The target was a DUF1834-containing protein from Magnetobacterium.

Target sequence: MEDILSIERAIIAKLKTIAALKNVGSYSGQFDTVLTLTLPAVLVMYDSATIDNVAGRGVHGIVTVRFTVLVVGKTSYGRETISTDVRSSLDAVRNALNGLQINGKNKILTWEGEKLEMISKAGEFWYAQSYKFIDSLSEGLKQ

Starting minibinder: SPDRNFRFAQKMLAVLDKHGGGSDDPKVKQLRAMMVKKLDDVRTGKAPAVFNSELVLWYVRMKDVLTPDQFEELLRKLQ

Predicted complex (target, then binder):
């Protein structure tokens, strides 16, 4: 889906404007190369596209496209407290992406929440932020 | 590809079982349970063969529970 890649590229381009982030990229689970991250880092992943019919209104559906954005930071305090640097990275990513207009259109990326997924033994906090982009079925299918 | 990602998940589980099978470590048990459940759900058609963030998070969890030598073995098997 070309539109999915265009959205992903726009997200990555916006995140690269955040000077504090040392690594920004996409990732789809390819492990034939070593995953090496300079922290703080962000990985952008397409999650899903779901359709809701527009009941009683016509022939178009509403497509909700979701992305997962992994935000990874390291803390000097270990597993017991989140560091200011990790919190700052989470806030910076959310502030950049929530409300982002994709490719100059009046369709925007919306933050849906965040979750701590794990804390590694090296003290890396792995957070997942969820974002949605709402599109129409006819626009999603046009190309 | 879905087939490639499924094979990677199977290889991760195989390495985990070789070095951590029967472990009482809660991190190993939790990781194994997540892998087995996802692989079984995909195999039986209860879930699509889509591994979004799971493979990345499993990779990081494997690094936590394996020794450096065991993790290097994993990397070689994933090539």
């Amino acid at each position: 889906m070309e539109d999915i890649l265009s959205i992903e590229r726009a997200i990555i381009a916006k995140l690269k404007t955040i000077a504090a982030l040392k690594n920004v990229g996409s990732y789809s689970g390819q492990f034939d190369t070593v995953l090496t991250l300079t922290l703080p880092a962000v990985l952008v992943m397409y999650d899903s596209a779901t359709i809701d019919n527009v009941a009683g209104r016509g022939v178009h559906g509403i497509v909700t496209v979701r992305f997962t954005v992994l935000v990874v930071g390291k803390t000097s305090y270990g597993r017991e407290t989140i560091s200011t640097d990790v919190r700052s990275s989470l806030d910076a990513v959310r502030n950049a992406l929530n409300g982002l207009q994709i490719n100059g259109k009046n369709k925007i990326l919306t933050w849906e929440g965040e979750k701590l997924e794990m804390i590694s033994k090296a003290g890396e906090f792995w957070y997942a932020q969820s974002y949605k982009f709402i599109d129409s079925l006819s626009e999603g299918l046009k190309q | 590809s879905p087939d490639r990602n499924f094979r990677f998940a199977q290889k991760m589980l195989a390495v985990l079982d070789k070095h951590g099978g029967g472990s009482d470590d809660p991190k190993v048990k939790q990781l194994r349970a997540m892998m087995v459940k996802k692989l079984d759900d995909v195999r039986t058609g209860k879930a699509p063969a889509v591994f979004n963030s799971e493979l990345v998070l499993w990779y990081v969890r494997m690094k936590d529970v394996l020794t450096p030598d065991q993790f290097e073995e994993l990397l070689r098997k994933l090539q």

All structures and outcomes here were computed, and none was measured in a laboratory.

## Round 1: Met12Phe

After Met12Phe, the predicted interface was about as stable as before. Met12, in the binder's first helix, had rested against the target's Phe31, whereas phenylalanine only grazed it. The aromatic ring brought no evident benefit, and the starting design was retained.

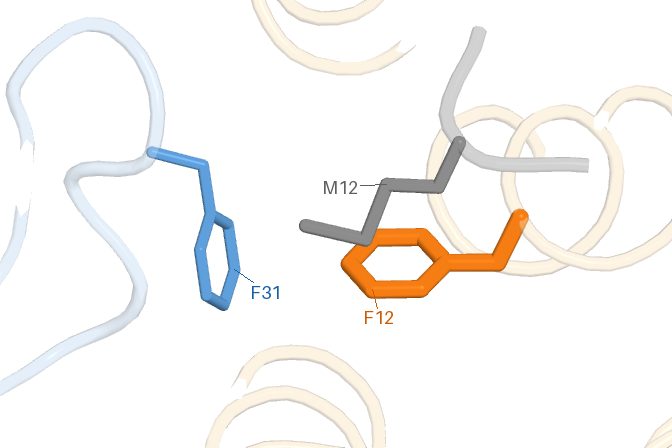
Met12Phe beside the target's Phe31, with the old side chain gray, the new one orange and the target blue. The close-ups each come from a single predicted structure, whose polar contacts are dashed; the description keeps to bonds found in a majority of the models.

## Round 2: Asp64Tyr

The Asp64Tyr variant was predicted to bind far more weakly than the best design so far. Asp64, in the binder's third helix, had lain against the target's Ser120 and Lys121, hydrogen bonding to the Lys121 backbone and also to that residue through its own backbone. The variant could not be placed reliably, perhaps because a bulky ring cannot reproduce aspartate's compact polar fit.

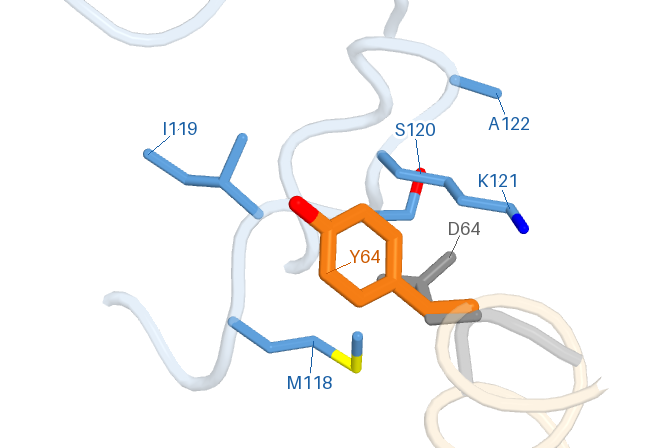
Asp64Tyr, overlaid on the earlier pose, near target residues Met118 to Ala122.

## Round 3: Asn52Asp and Leu55Lys

Making Asn52Asp and Leu55Lys together sharply lowered predicted binding. In the third helix, Asn52 had brushed the target's Met45, Tyr46 and Asp47, while Leu55 had leaned on its Phe31. No dependable arrangement emerged for the variant. An acid beside Asp47 or a charge against Phe31 could each have been responsible.

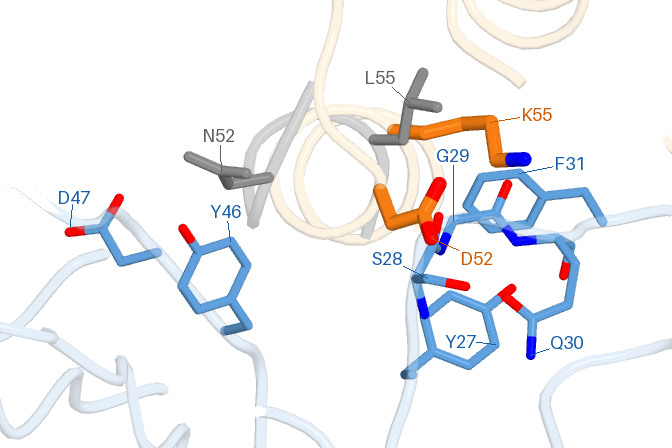
Asn52Asp and Leu55Lys, overlaid on the earlier pose, near the target's Phe31, Tyr46 and Asp47.

## Round 4: Tyr59Leu and Thr67Ser

Following Tyr59Leu and Thr67Ser, the target was predicted to be bound better, and both replacements were carried forward. Leucine, in the third helix, preserved tyrosine's packing with the target's Phe31 and Leu35 but gave up its hydrogen bond to the Leu35 backbone. The binder's loop residue 67 made no lasting contact in either form. A smaller hydrophobic side chain may have suited this greasy patch, although neither replacement was tested alone.

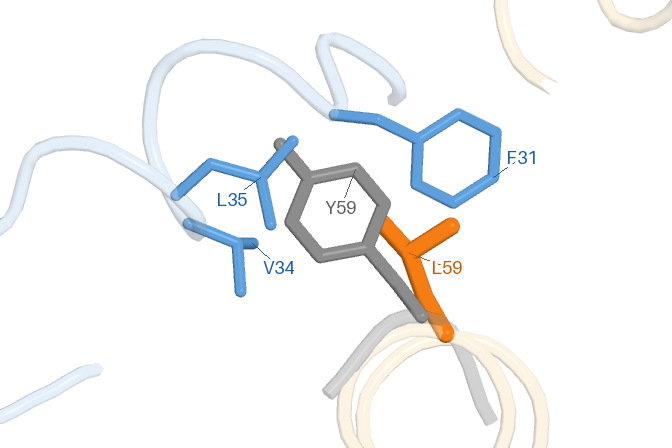
Tyr59Leu with the target's Phe31, Val34 and Leu35.

## Round 5: Val60Ala

With Val60Ala, the modelled interface remained about equally stable, so valine stayed. Alanine still reached the target's Met118 and Trp126 from the third helix, suggesting that valine's extra bulk was dispensable. Elsewhere, the binder's Lys63 gained packing and a hydrogen bond with the target's Leu35, and the binder's Leu75 switched from Leu35 to Phe31.

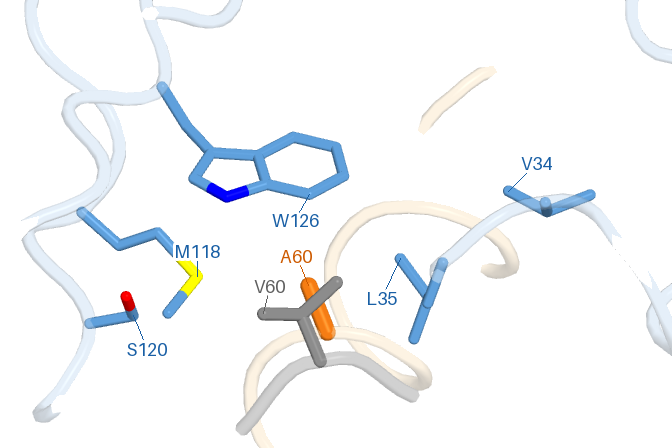
Val60Ala with the target's Met118 and Trp126.

## Round 6: Leu55Val

Compared with the best design so far, Leu55Val was expected to bind more tightly and was adopted. Leu55 had by then only skimmed the target's Phe31, while valine settled against it. The binder's Pro48, Val50 and Asn52 also gained contact with the target's Ser48, Tyr46 and Tyr27, respectively, although Met12 lost the target's Phe31 and Val56 lost its Trp126. The shorter side chain may have let the helix seat more favorably.

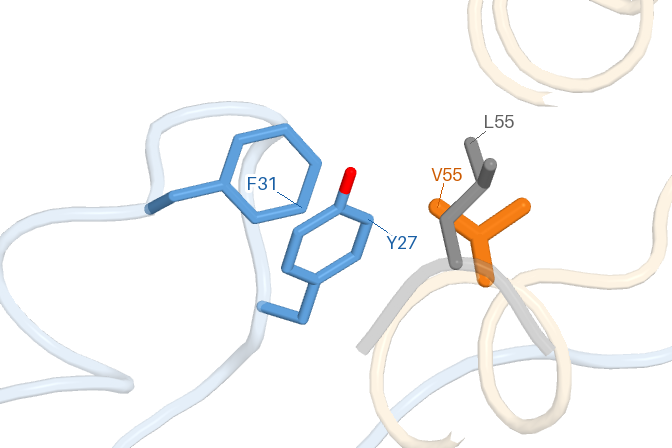
Leu55Val with the target's Tyr27 and Phe31.

## Round 7: Phe8Tyr and Asp64Tyr

Introducing Phe8Tyr and Asp64Tyr brought predicted binding down steeply. The binder's Phe8, in the first helix, had contacted the target's Phe31, and Asp64 had still held the target's Lys121. The variant's placement was uncertain. Because Asp64Tyr alone had already caused a similar loss, this round revealed little about the added hydroxyl at position 8.

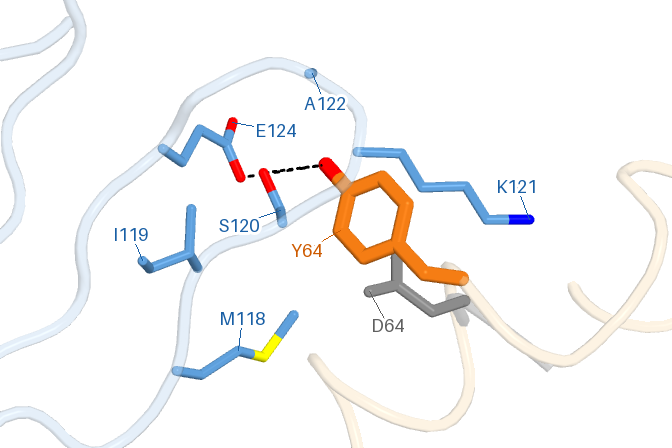
Asp64Tyr near the target's Met118, Ser120 and Lys121.

## Round 8: Val56Gln

After Val56Gln, the target was expected to be held much less well than by the best design so far. Val56, in the third helix, had nestled among the target's Tyr27, Val34, Met45 and Leu70. Glutamine yielded no trustworthy model of the complex. Its longer side chain and polar amide probably suited this hydrophobic pocket poorly, since burying an amide without hydrogen bonding partners is costly.

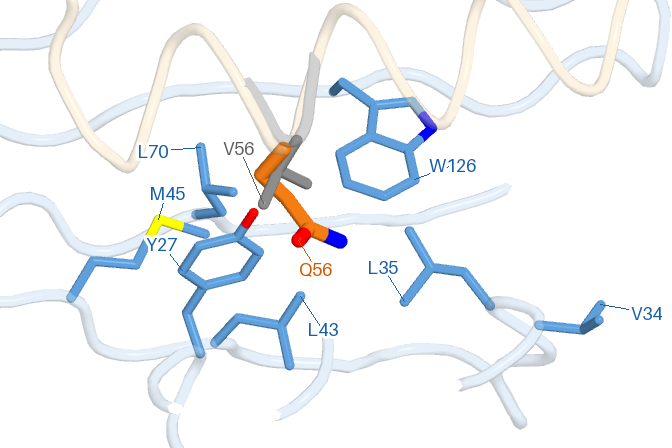
Val56Gln among the target's Tyr27, Val34, Met45 and Leu70.

## Round 9: Val56Arg and Leu78Met

The computed interface after Val56Arg and Leu78Met was far less stable. Arginine hydrogen bonded with the target's Tyr27 and touched Ser28 and Met45, but lost valine's contacts with Val34 and Leu70. In the fourth helix, methionine lost Leu78's contact with the target's Phe31. The binder shifted, and even a new salt bridge from its Asp25 to the target's Lys121 did not compensate. As with glutamine, a long polar residue seemed ill suited to position 56, though Leu78Met may have contributed.

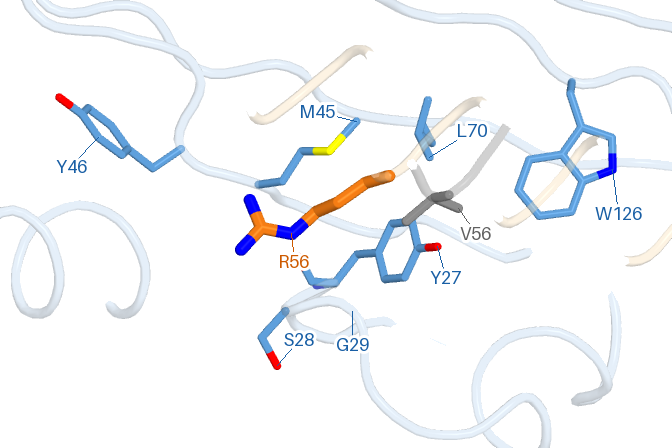
Val56Arg with the target's Tyr27, Ser28 and Met45.

## Round 10: Leu59Trp

Set against the best design so far, Leu59Trp was a much weaker predicted binder. Tryptophan kept leucine's contact with the target's Phe31 but lost Leu35. The binder's Val55 also left Phe31 and its Pro48 left the target's Ser48, although Val56 regained the target's Trp126. The large ring plausibly disturbed neighboring packing, consistent with the earlier design having improved when leucine took tyrosine's place.

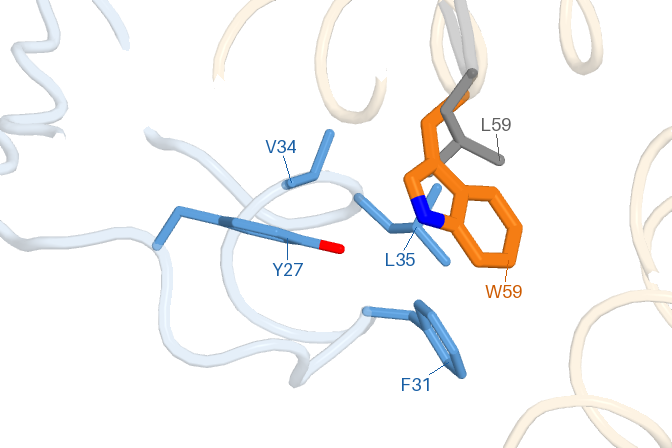
Leu59Trp with the target's Phe31, Val34 and Leu35.

## Round 11: Ser53Ala and Asp64Leu

When Ser53Ala and Asp64Leu were made, expected binding fell greatly. Ser53, in the third helix, had touched the target's Met45 and Thr68 and hydrogen bonded to its Asp47. Neither alanine nor leucine can form side-chain hydrogen bonds, so the links to the target's Asp47 and Lys121 were probably both compromised. The variant found no convincing position, and the two effects could not be separated.

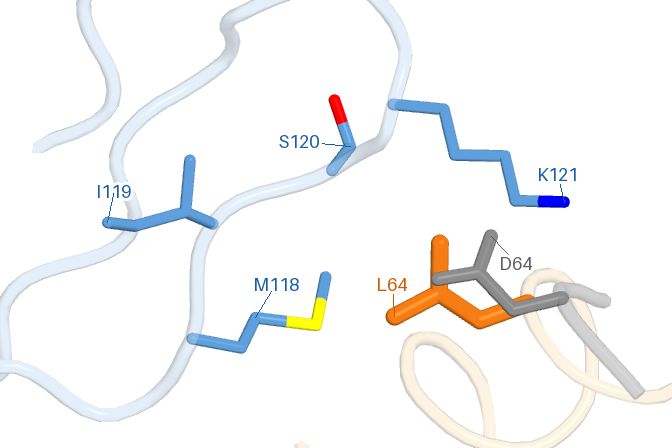
Asp64Leu near target residues Met118 to Lys121.

## Round 12: Val50His and Ser53Asn

Following Val50His and Ser53Asn, the target was predicted to be bound far worse. Histidine, in a binder loop, kept valine's contacts with the target's Tyr46 and Asp47, adding Ser48 and a hydrogen bond to the Asp47 backbone. Asparagine retained the target's Met45 but lost Thr68 and serine's hydrogen bond to Asp47. The binder's Val56 also lost Met45. Position 53 may need serine's small size as well as its polarity, but histidine could not be ruled out as the cause.

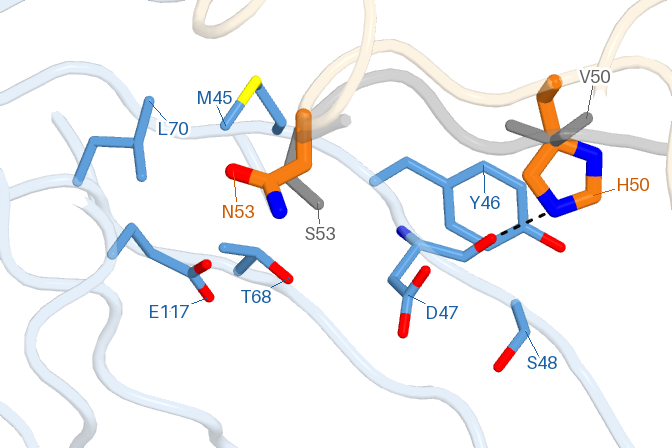
Val50His and Ser53Asn near the target's Met45, Asp47 and Thr68.

## Round 13: Phe51Leu

Phe51Leu made the modelled interface more stable and was kept. In the loop before the third helix, phenylalanine had hardly reached the target's Asp47, whereas leucine packed against it. The binder's Asp64 gained the target's Met118, while Pro48, Val50 and Leu57 lost the target's Ser48, Tyr46 and Trp126, respectively. Leucine may have fitted the loop better, but these mixed changes did not clearly explain the gain.

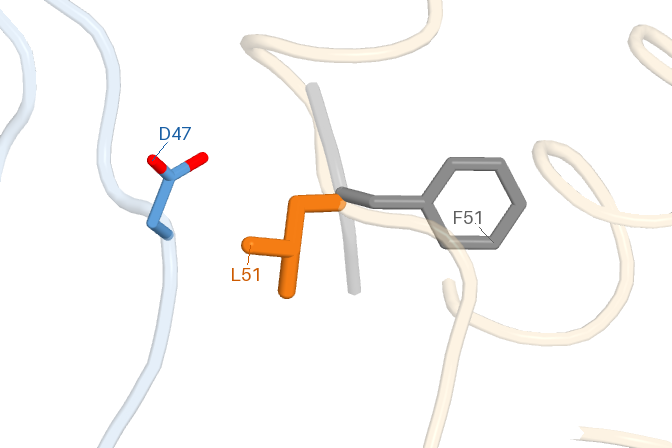
Phe51Leu beside the target's Asp47.

## Round 14: Met12Phe and Val60Ala

The variant with Met12Phe and Val60Ala was predicted to bind about as well as the best design so far, which was retained. Met12 no longer made steady contact, and phenylalanine again only brushed the target's Phe31. Alanine kept the target's Trp126 but lost Met118, while the binder's Asn5 gained a hydrogen bond to the target's Tyr27. Both positions again appeared tolerant.

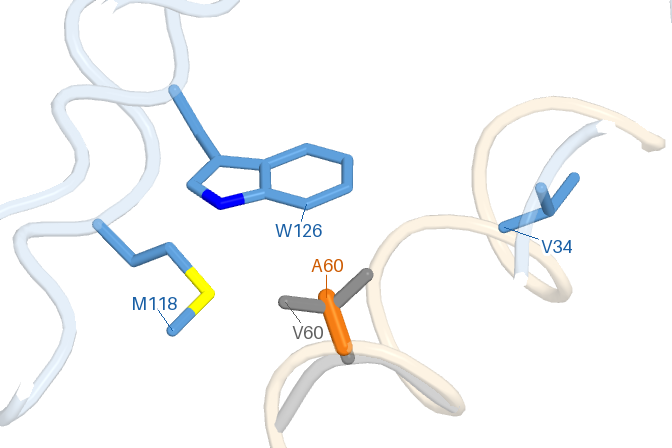
Val60Ala with the target's Val34, Met118 and Trp126.

## Round 15: Arg4Tyr and Lys63Glu

Combining Arg4Tyr with Lys63Glu greatly reduced predicted binding. Arg4, in the first helix, had hydrogen bonded to the backbone of the target's Ser28, while Lys63, in the third, had lightly touched its Leu35. The variant could not be positioned with confidence. Losing that bond or removing two positive charges might have mattered, especially as the target carries more acidic than basic residues.

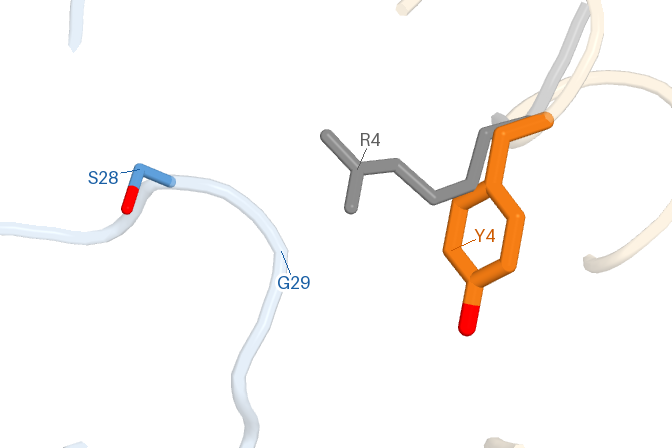
Arg4Tyr, overlaid on the earlier pose, near the target's Ser28 and Gly29.

## Round 16: Asn52Thr and Leu57Lys

After Asn52Thr and Leu57Lys, the target was expected to be held far less well. Threonine kept asparagine's packing with the target's Tyr27 and Met45 but lost the hydrogen bonds to Tyr46 and Asp47. Lysine, in the third helix, formed a salt bridge with the target's Glu117 but gave up leucine's contact with Leu70. The new charge pair apparently could not offset these losses, whose separate costs remained unknown.

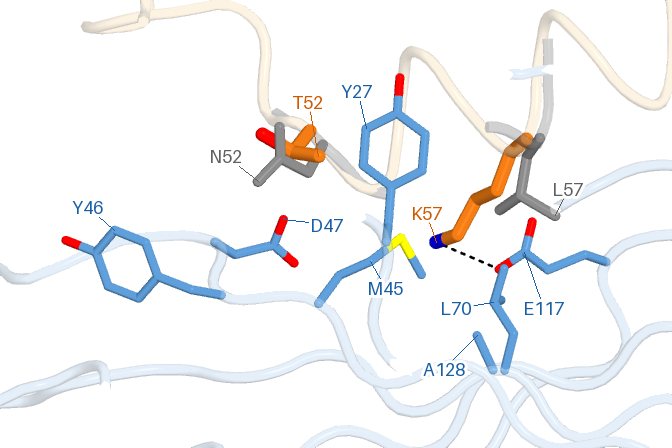
Asn52Thr and Leu57Lys near the target's Tyr46, Asp47, Leu70 and Glu117.

## The overall best design

The best design came from round 13 and carried Phe51Leu, Leu55Val, Tyr59Leu and Thr67Ser. It was predicted to bind far better than the start, with a confidently modelled interface.

Final sequence: SPDRNFRFAQKMLAVLDKHGGGSDDPKVKQLRAMMVKKLDDVRTGKAPAVLNSEVVLWLVRMKDVLSPDQFEELLRKLQ

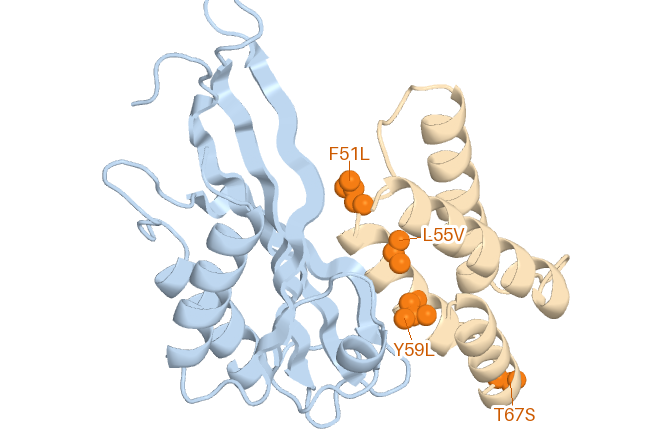
The whole final complex, with the target pale blue, the binder pale orange and the replaced side chains as orange spheres.

## What the target wants

The predictions favored modestly sized hydrophobic side chains along the binder's third helix. Val56 filled the pocket formed by the target's Tyr27, Val34, Met45 and Leu70, with Leu57 also reaching Leu70. Val55 and Leu59 covered the target's Phe31 together with the binder's Phe8 and Leu78, while its Phe71 and Leu75 met the target's Leu35. Position 60 accepted valine or alanine against the target's Trp126, and leucine was preferred to phenylalanine at loop position 51.

Around this core, the predictions favored compact polar residues: Asn52 and Ser53 at the target's Tyr46 and Asp47, and Asp64 at its Lys121. The binder's Arg4 and Arg61 bonded to the target's backbone at Ser28 and Glu117, though neither was tested alone.

The clearest things to avoid were a long polar side chain at binder position 56, tryptophan at 59 and tyrosine at 64. Paired replacements also cautioned against altering Asn52 or Ser53, or putting lysine at 55 or 57.